Target, glycerate kinase from Shewanella: MQYRIYILDVSPWGCGFQGEVAAQCDNGAPVWFYYQGNDQQAKQRFPINQWVTVELFGRLAKANLQTDIIEHRQSLQFPKHNCHFEASGQIVEITQTPDDTVYLLRSSFTLPFDNELGTSPISRGHWVNVTGELWATNWQT

Starting binder, a nanobody: QVQLQESGGGLVQAGGSLRLSCAASGSPISLYAVTWYRQAPGKQREWVATMGPDGSTMYASSVEGRFTLSRDNAKNTVYLQMNSLKPEDTAVYYCNLLINEVFYWGQGTQVTVSS

Structure prediction before any mutation:
Amino acid sequence: MQYRIYILDVSPWGCGFQGEVAAQCDNGAPVWFYYQGNDQQAKQRFPINQWVTVELFGRLAKANLQTDIIEHRQSLQFPKHNCHFEASGQIVEITQTPDDTVYLLRSSFTLPFDNELGTSPISRGHWVNVTGELWATNWQT
Amino acid sequence: QVQLQESGGGLVQAGGSLRLSCAASGSPISLYAVTWYRQAPGKQREWVATMGPDGSTMYASSVEGRFTLSRDNAKNTVYLQMNSLKPEDTAVYYCNLLINEVFYWGQGTQVTVSS
Repeated sequence: MQYRIYILDVSPWGCGFQGEVAAQCDNGAPVWFYYQGNDQQAKQRFPINQWVTVELFGRLAKANLQTDIIEHRQSLQFPKHNCHFEASGQIVEITQTPDDTVYLLRSSFTLPFDNELGTSPISRGHWVNVTGELWATNWQT
Repeated sequence: QVQLQESGGGLVQAGGSLRLSCAASGSPISLYAVTWYRQAPGKQREWVATMGPDGSTMYASSVEGRFTLSRDNAKNTVYLQMNSLKPEDTAVYYCNLLINEVFYWGQGTQVTVSS
């Protein structure tokens, strides 16, 4: 799933092959995500003060059913001001791949995630709250 | 026409505080993202903080814990509370407003932090 985002800042971790990006969506909503790649690749892929298209994925994610049956929530937030996200929305697709199961969340924007830490059975149509780490997955041209 | 005006800058000693204002006309500020940038002489413009339309906030690591965004919708104004100011915070501070992928900029307000 591709997203149009505006790059605010890029912070390498110092190991030379990972870091994090602060950005905003086309509506201005904040987005934080991790990347893999060296500092030069990060500068080319995430040029500060430019709009770019990225693919984002929720990793080490855990989905739980929403308990409020009167009003369902749709949001994406970064309450710790880092790449750990909290999202709410509806599961609209579940896809099996050779390596894993991918869940597609419809929220304020659509987010694929792995439910790696999930303990509840989750099905298409369920309204969920999801926590996890947000990652850029397509870091090459 | 959308117009932004920054105010509240000035001279302050290190460790002091200032509150900057970004007042908008021509558009409700509560519907869009407002971003603060700063620019020191001879340096590139640096992102400081962003408030999204839902009121969520994001801060550059250099100001996290010292700067706080707030909004007064009745005055159509976003505020940047700057505490524990350092000489490195000396810059012209600009706000912008993002409407439909177009940025509208203010003229800037000078902040000077002396040792």

The target site spans strands carrying Arg4, Tyr6, Leu8, Ala22, Gln24, Gly28 to Trp32, Trp51 and Ser75 to Gln77, plus loop residues Asp26, Asn27, Phe78 and His81. All mutations are in the binder, which is numbered sequentially rather than by an antibody scheme. Every structure and outcome here is a model's prediction, not an experimental finding.

## Variant 1

Is Tyr59 to Phe predicted to gain affinity?

Result: No, predicted affinity is about unchanged. Either ring at this CDR2 position rests against target His81, so the hydroxyl appears dispensable. The starting design remains the running best.

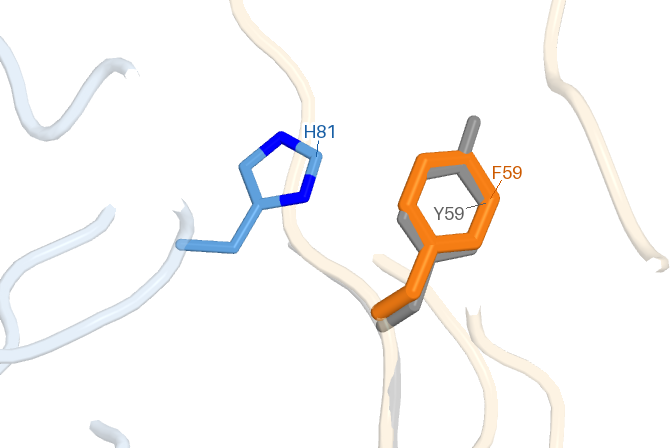
Tyr59 to Phe beside target His81, with the old side chain gray, the new one orange and target residues blue. The close-ups each come from a single predicted structure, whose polar contacts are dashed; some don't hold up in repeat predictions, and the text doesn't count them.

## Variant 2

Does Glu101 to Pro make a better binder in the model?

Result: No, a far worse one. In CDR3, Glu101 forms a salt bridge with target Arg4 and touches target Asp26 and Trp51. Proline removes the charge and constrains the backbone, either of which could explain why no reliable pose emerges.

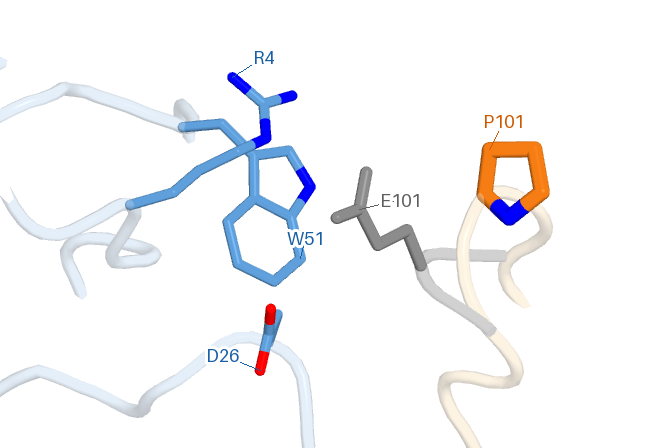
Glu101 to Pro, overlaid on the earlier pose, with target Arg4, Asp26 and Trp51.

## Variant 3

Should I expect Met58 to Ile to leave binding intact, or change it?

Result: Expect it to stay intact. Met58, in CDR2, contacts target Ala22, Pro30, Val31 and Trp32. The shorter isoleucine keeps Pro30 and Trp32, which seems sufficient. It is not carried forward.

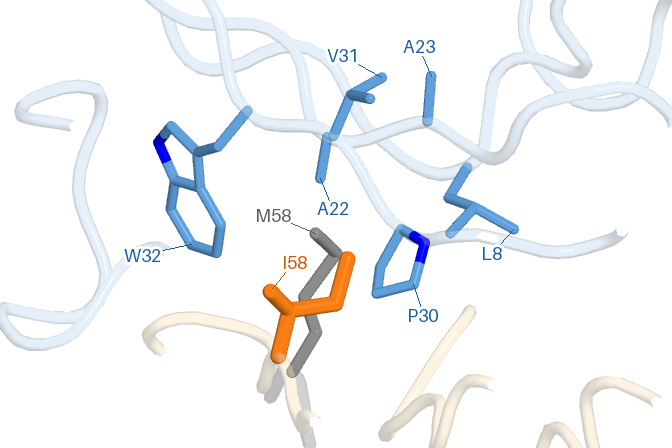
Met58 to Ile near target Ala22, Pro30, Val31 and Trp32.

## Variant 4

In predicted binding, is Ala33 to Gly an improvement or a regression?

Result: A large improvement. Ala33, in CDR1, lies against target Gly28, whereas glycine makes a backbone-to-backbone hydrogen bond with target Asn27. Binder Tyr32 now meets target Asn27, binder Thr35 hydrogen-bonds to target Gln24, and binder Pro53 reaches target Ala29. Losing the methyl group probably lets the surfaces settle closer. This becomes the running best.

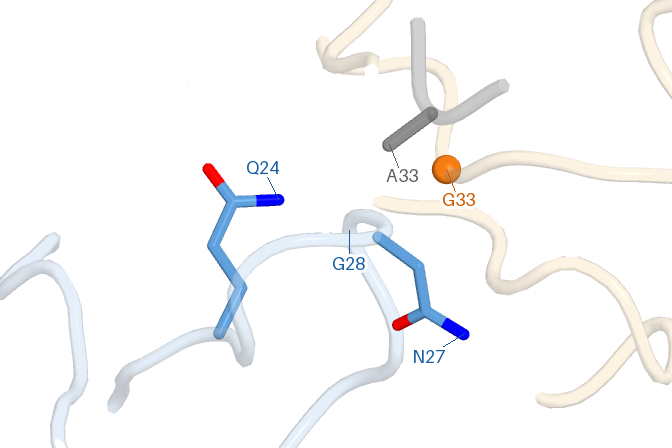
Ala33 to Gly near target Gln24, Asn27 and Gly28.

## Variant 5

Do Ile99 to Lys, Asn100 to Arg and Glu101 to Tyr together strengthen the modelled hold?

Result: No, predicted binding gets far weaker, and placement becomes uncertain. Previously, Ile99 grazes target Asp26, while Asn100 and Glu101 hydrogen-bond to it backbone to backbone. The variant removes the salt bridge and adds positive charge near target Arg4, but no single mutation can be blamed.

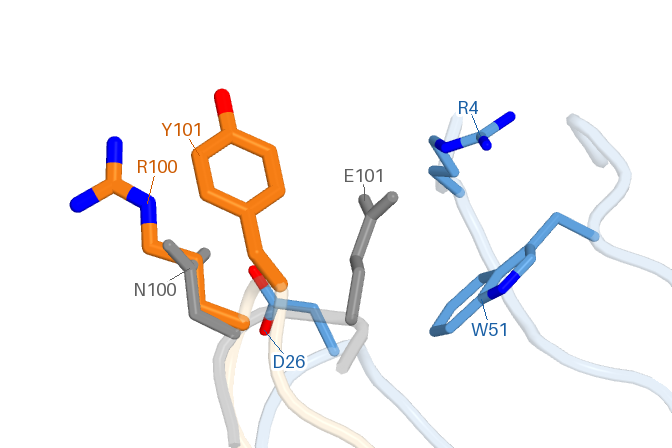
Glu101 to Tyr and Asn100 to Arg, overlaid on the earlier pose, with target Arg4, Asp26 and Trp51.

## Variant 6

Is Glu101 to Arg predicted to gain affinity?

Result: No, predicted affinity falls sharply, with no dependable pose. Glu101 sits near the like-charged target Asp26, which arginine could complement, but arginine would also repel target Arg4. Pairing with Arg4 apparently matters more.

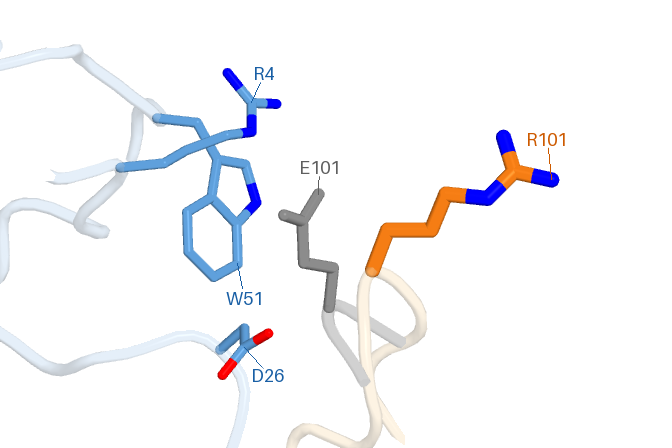
Glu101 to Arg, overlaid on the earlier pose, with target Arg4, Asp26 and Trp51.

## Variant 7

Does Tyr32 to Leu make a better binder in the model?

Result: No, a worse one. The CDR1 tyrosine leans on target Asn27, which leucine hardly reaches. Binder Glu101 also loses its packing and backbone hydrogen bond with target Asp26. The broad ring may help seat the binder against this loop.

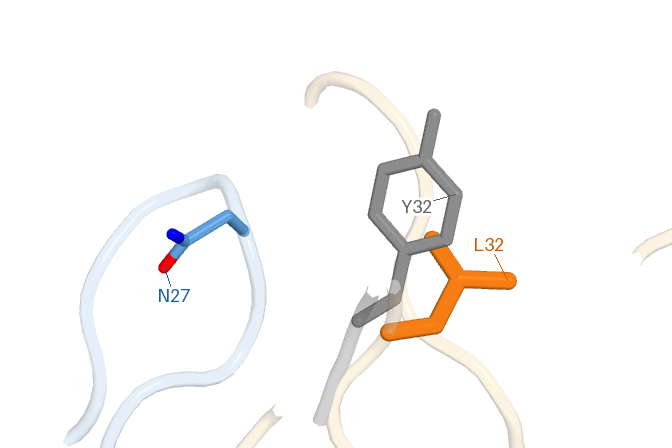
Tyr32 to Leu beside target Asn27.

## Variant 8

With Gly33 present, should I expect Met58 to Ile to leave binding intact, or change it?

Result: Expect a change for the better. Isoleucine keeps target Pro30 and Trp32 and trades target Ala22 for Phe78. Binder Asp54 gains contact with target Ser75 and a hydrogen bond to the target Leu76 backbone. The branched side chain seems to suit this hydrophobic patch better once Gly33 has adjusted the fit. This becomes the running best.

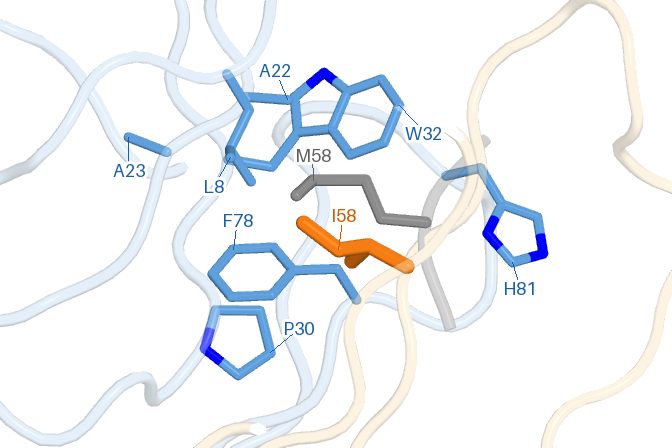
Met58 to Ile near target Ala22, Pro30, Trp32 and Phe78.

## Variant 9

In predicted binding, is Asn100 to Thr an improvement or a regression?

Result: Neither; it performs on par. Both residues hydrogen-bond to target Asp26 through the backbone, which needs no particular side chain. Binder Tyr32 leaves target Asn27, and binder Tyr37 loses a hydrogen bond to target Asn49, without evident cost. Asn100 stays.

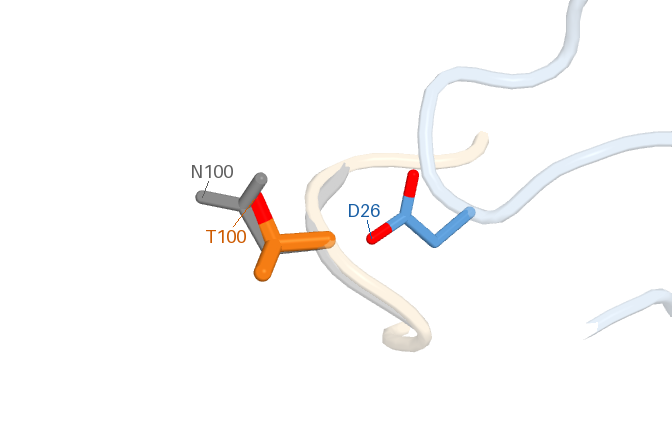
Asn100 to Thr beside target Asp26.

## Variant 10

Do Ser56 to Gly, Tyr59 to Ile and Asn100 to Ser together strengthen the modelled hold?

Result: Yes, predicted binding strengthens. Ile59 keeps the contact with target His81 and adds a hydrogen bond to it from its own backbone. However, Gly56 gives up serine's hydrogen bond to the target Leu76 backbone and its packing on target Gln77. Binder positions 100 and 101 lose their backbone bonds to target Asp26, and binder Tyr32 slips off target Asn27.

The His81 bond may contribute, but the contacts do not fully explain the gain, and no mutation is isolated. All three enter the running best.

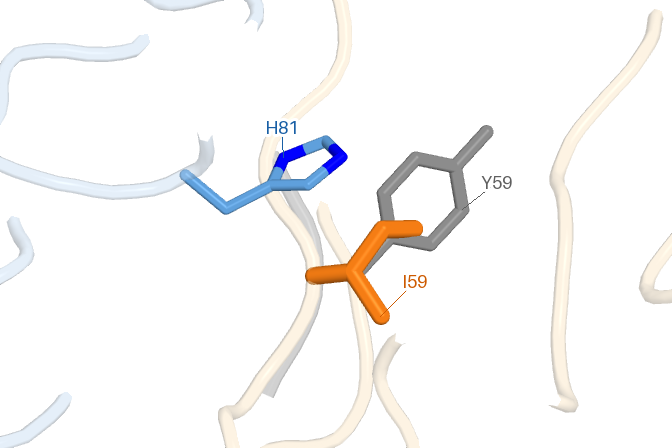
Tyr59 to Ile beside target His81.

## Variant 11

Is Asp54 to Glu predicted to gain affinity?

Result: No, predicted affinity is about the same. Asp54, in CDR2, now only skims target Ser75 to Gln77. The longer glutamate contacts Ser75 and hydrogen-bonds to target Ser108 and the target Leu76 backbone. Such bonds may merely replace bonds to water. Asp54 stays.

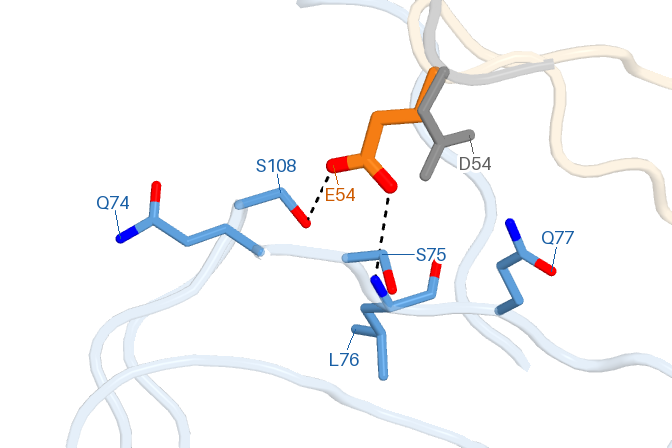
Asp54 to Glu near target Ser75, Leu76 and Ser108.

## Variant 12

Do Ile58 to Met, Ile59 to Tyr and Glu101 to Arg make a better binder in the model?

Result: No, a far worse one, which cannot be placed reliably. The reversions remove the isoleucines facing target Pro30, Trp32, Phe78 and His81, yet earlier designs dock with methionine and tyrosine there. Arg101, already damaging alone, is the likeliest cause.

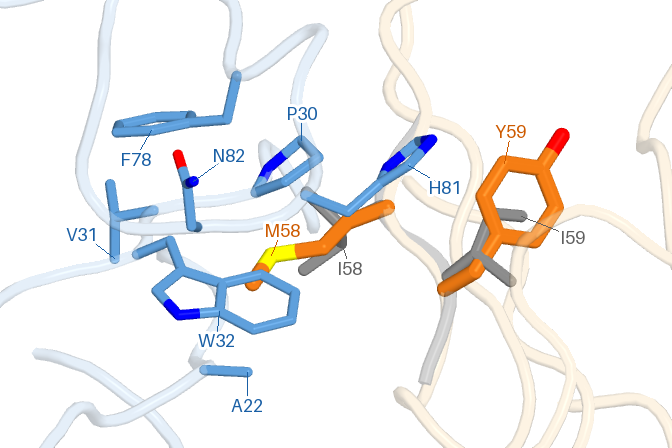
Ile58 to Met and Ile59 to Tyr, overlaid on the earlier pose, with target Pro30, Trp32, Phe78 and His81.

## Variant 13

Should I expect Leu98 to Met to leave binding intact, or change it?

Result: Expect it to stay intact. Both CDR3 side chains fit against target Gln24, Asp26, Gly28 and Trp51. Binder Gly33 loses its hydrogen bond to target Asn27, suggesting that glycine's value lies more in its small size. Leu98 stays.

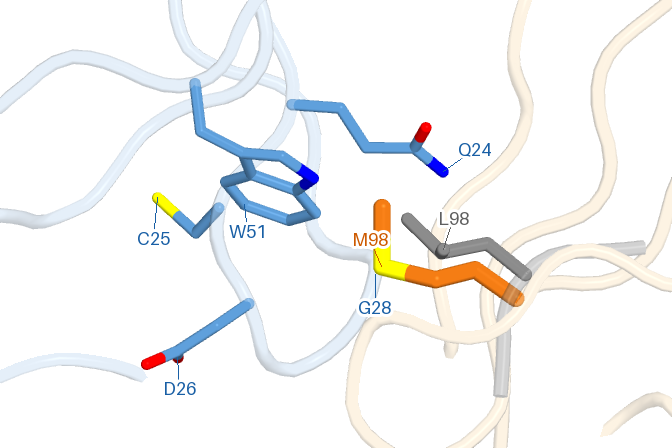
Leu98 to Met among target Gln24, Asp26, Gly28 and Trp51.

## Variant 14

In predicted binding, is combining Thr50 to Trp, Met51 to His and Glu101 to Leu an improvement or a regression?

Result: A large regression, leaving the pose unresolved. Thr50 and Met51, in CDR2, only brush the target around Gly28. Tryptophan might crowd that surface, and Leu101 cannot form the salt bridge with target Arg4. Their effects cannot be separated.

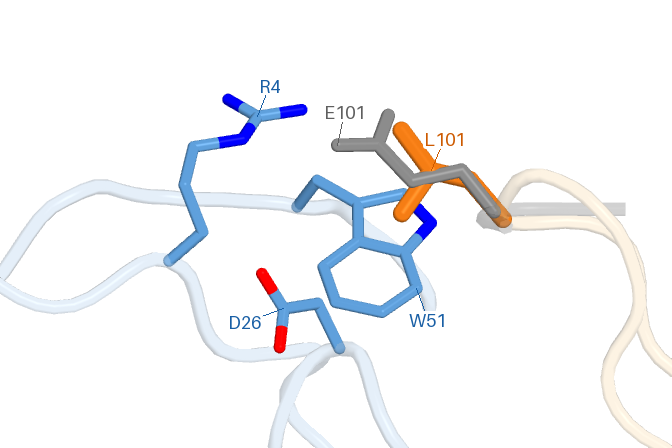
Glu101 to Leu with target Arg4, Asp26 and Trp51.

## Variant 15

Does Leu98 to Asn strengthen the modelled hold?

Result: No, predicted binding stays roughly where it is. Asparagine exchanges leucine's packing, including that on target Trp51, for hydrogen bonds to target Gln24 and the target Cys25 backbone. This partly polar spot seems to accept either chemistry. Leu98 stays.

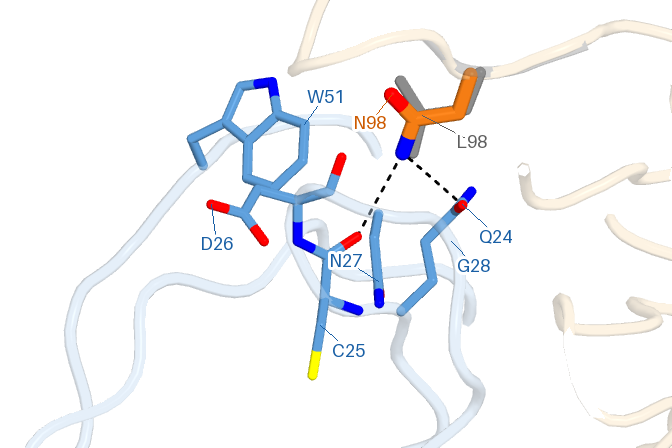
Leu98 to Asn near target Gln24, Cys25 and Trp51.

## Variant 16

Is Gly52 to Asp predicted to gain affinity?

Result: No, predicted affinity drops steeply. Gly52, in CDR2, lightly touches target Gly28, Ala29 and Pro30, while aspartate presses on Pro30. The contacts alone do not explain the drop, though an unpaired charge against this nonpolar stretch could be costly.

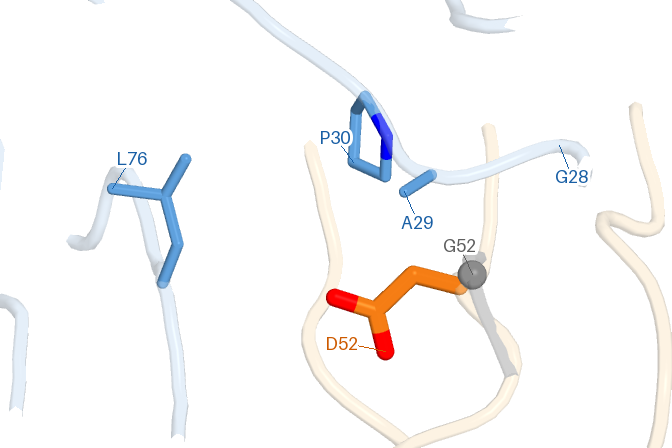
Gly52 to Asp near target Gly28, Ala29 and Pro30.

## Variant 17

Does Ile99 to Leu make a better binder in the model?

Result: No, it is much the same. Both isomers only graze target Asp26, and the contacts that shift elsewhere bring no clear net change. Ile99 stays.

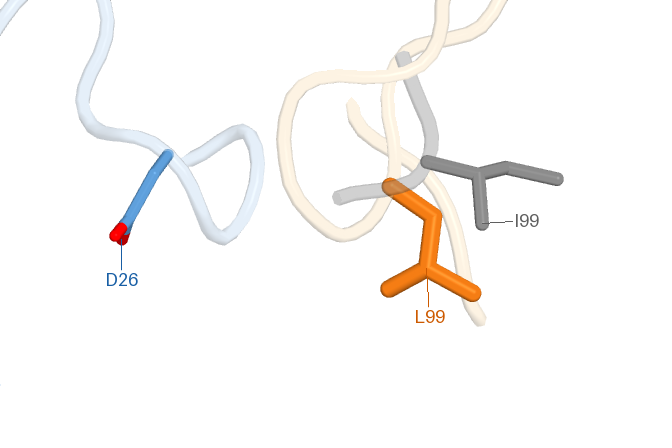
Ile99 to Leu beside target Asp26.

## The overall best

Variant 10 is the overall best: QVQLQESGGGLVQAGGSLRLSCAASGSPISLYGVTWYRQAPGKQREWVATMGPDGGTIIASSVEGRFTLSRDNAKNTVYLQMNSLKPEDTAVYYCNLLISEVFYWGQGTQVTVSS

It carries Ala33 to Gly, Ser56 to Gly, Met58 to Ile, Tyr59 to Ile and Asn100 to Ser. It is predicted to bind far better than the start, with a confidently modelled interface.

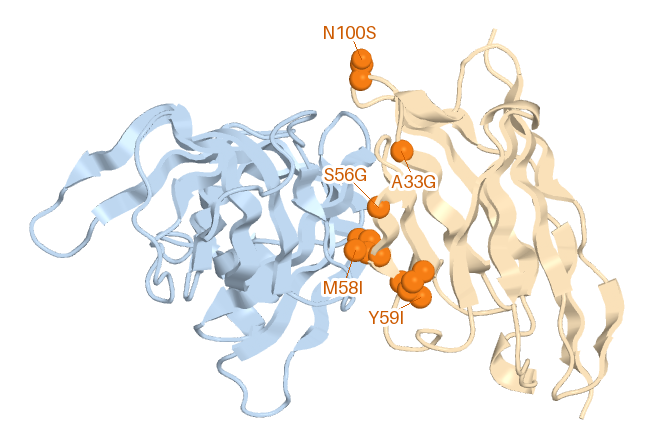
The whole final complex, with the target pale blue, the binder pale orange and side chains that differ from the start as orange spheres.

## What the target wants

The predictions favor glutamate at binder position 101, paired with target Arg4. Every variant replacing it fares far worse. They also favor glycine at binder positions 33 and 52, near the target stretch from Asn27 to Pro30, and tyrosine over leucine at 32.

Hydrophobic packing carries much of the rest. Binder Ile58 meets target Pro30, Trp32 and Phe78; binder Trp47 covers target Leu8, Asp9, Ala22 and Trp32; and binder Phe103 meets target Tyr6 and Trp51, although Trp47 and Phe103 are never varied. Binder Ile59 contacts target His81, but is supported only in combination with Gly56 and Ser100.

Binder position 98 accepts leucine, methionine or asparagine, and 54, 99 and 100 tolerate conservative changes. The predictions argue against losing the acid at 101, adding one at 52, or assuming that extra hydrogen bonds mean tighter binding.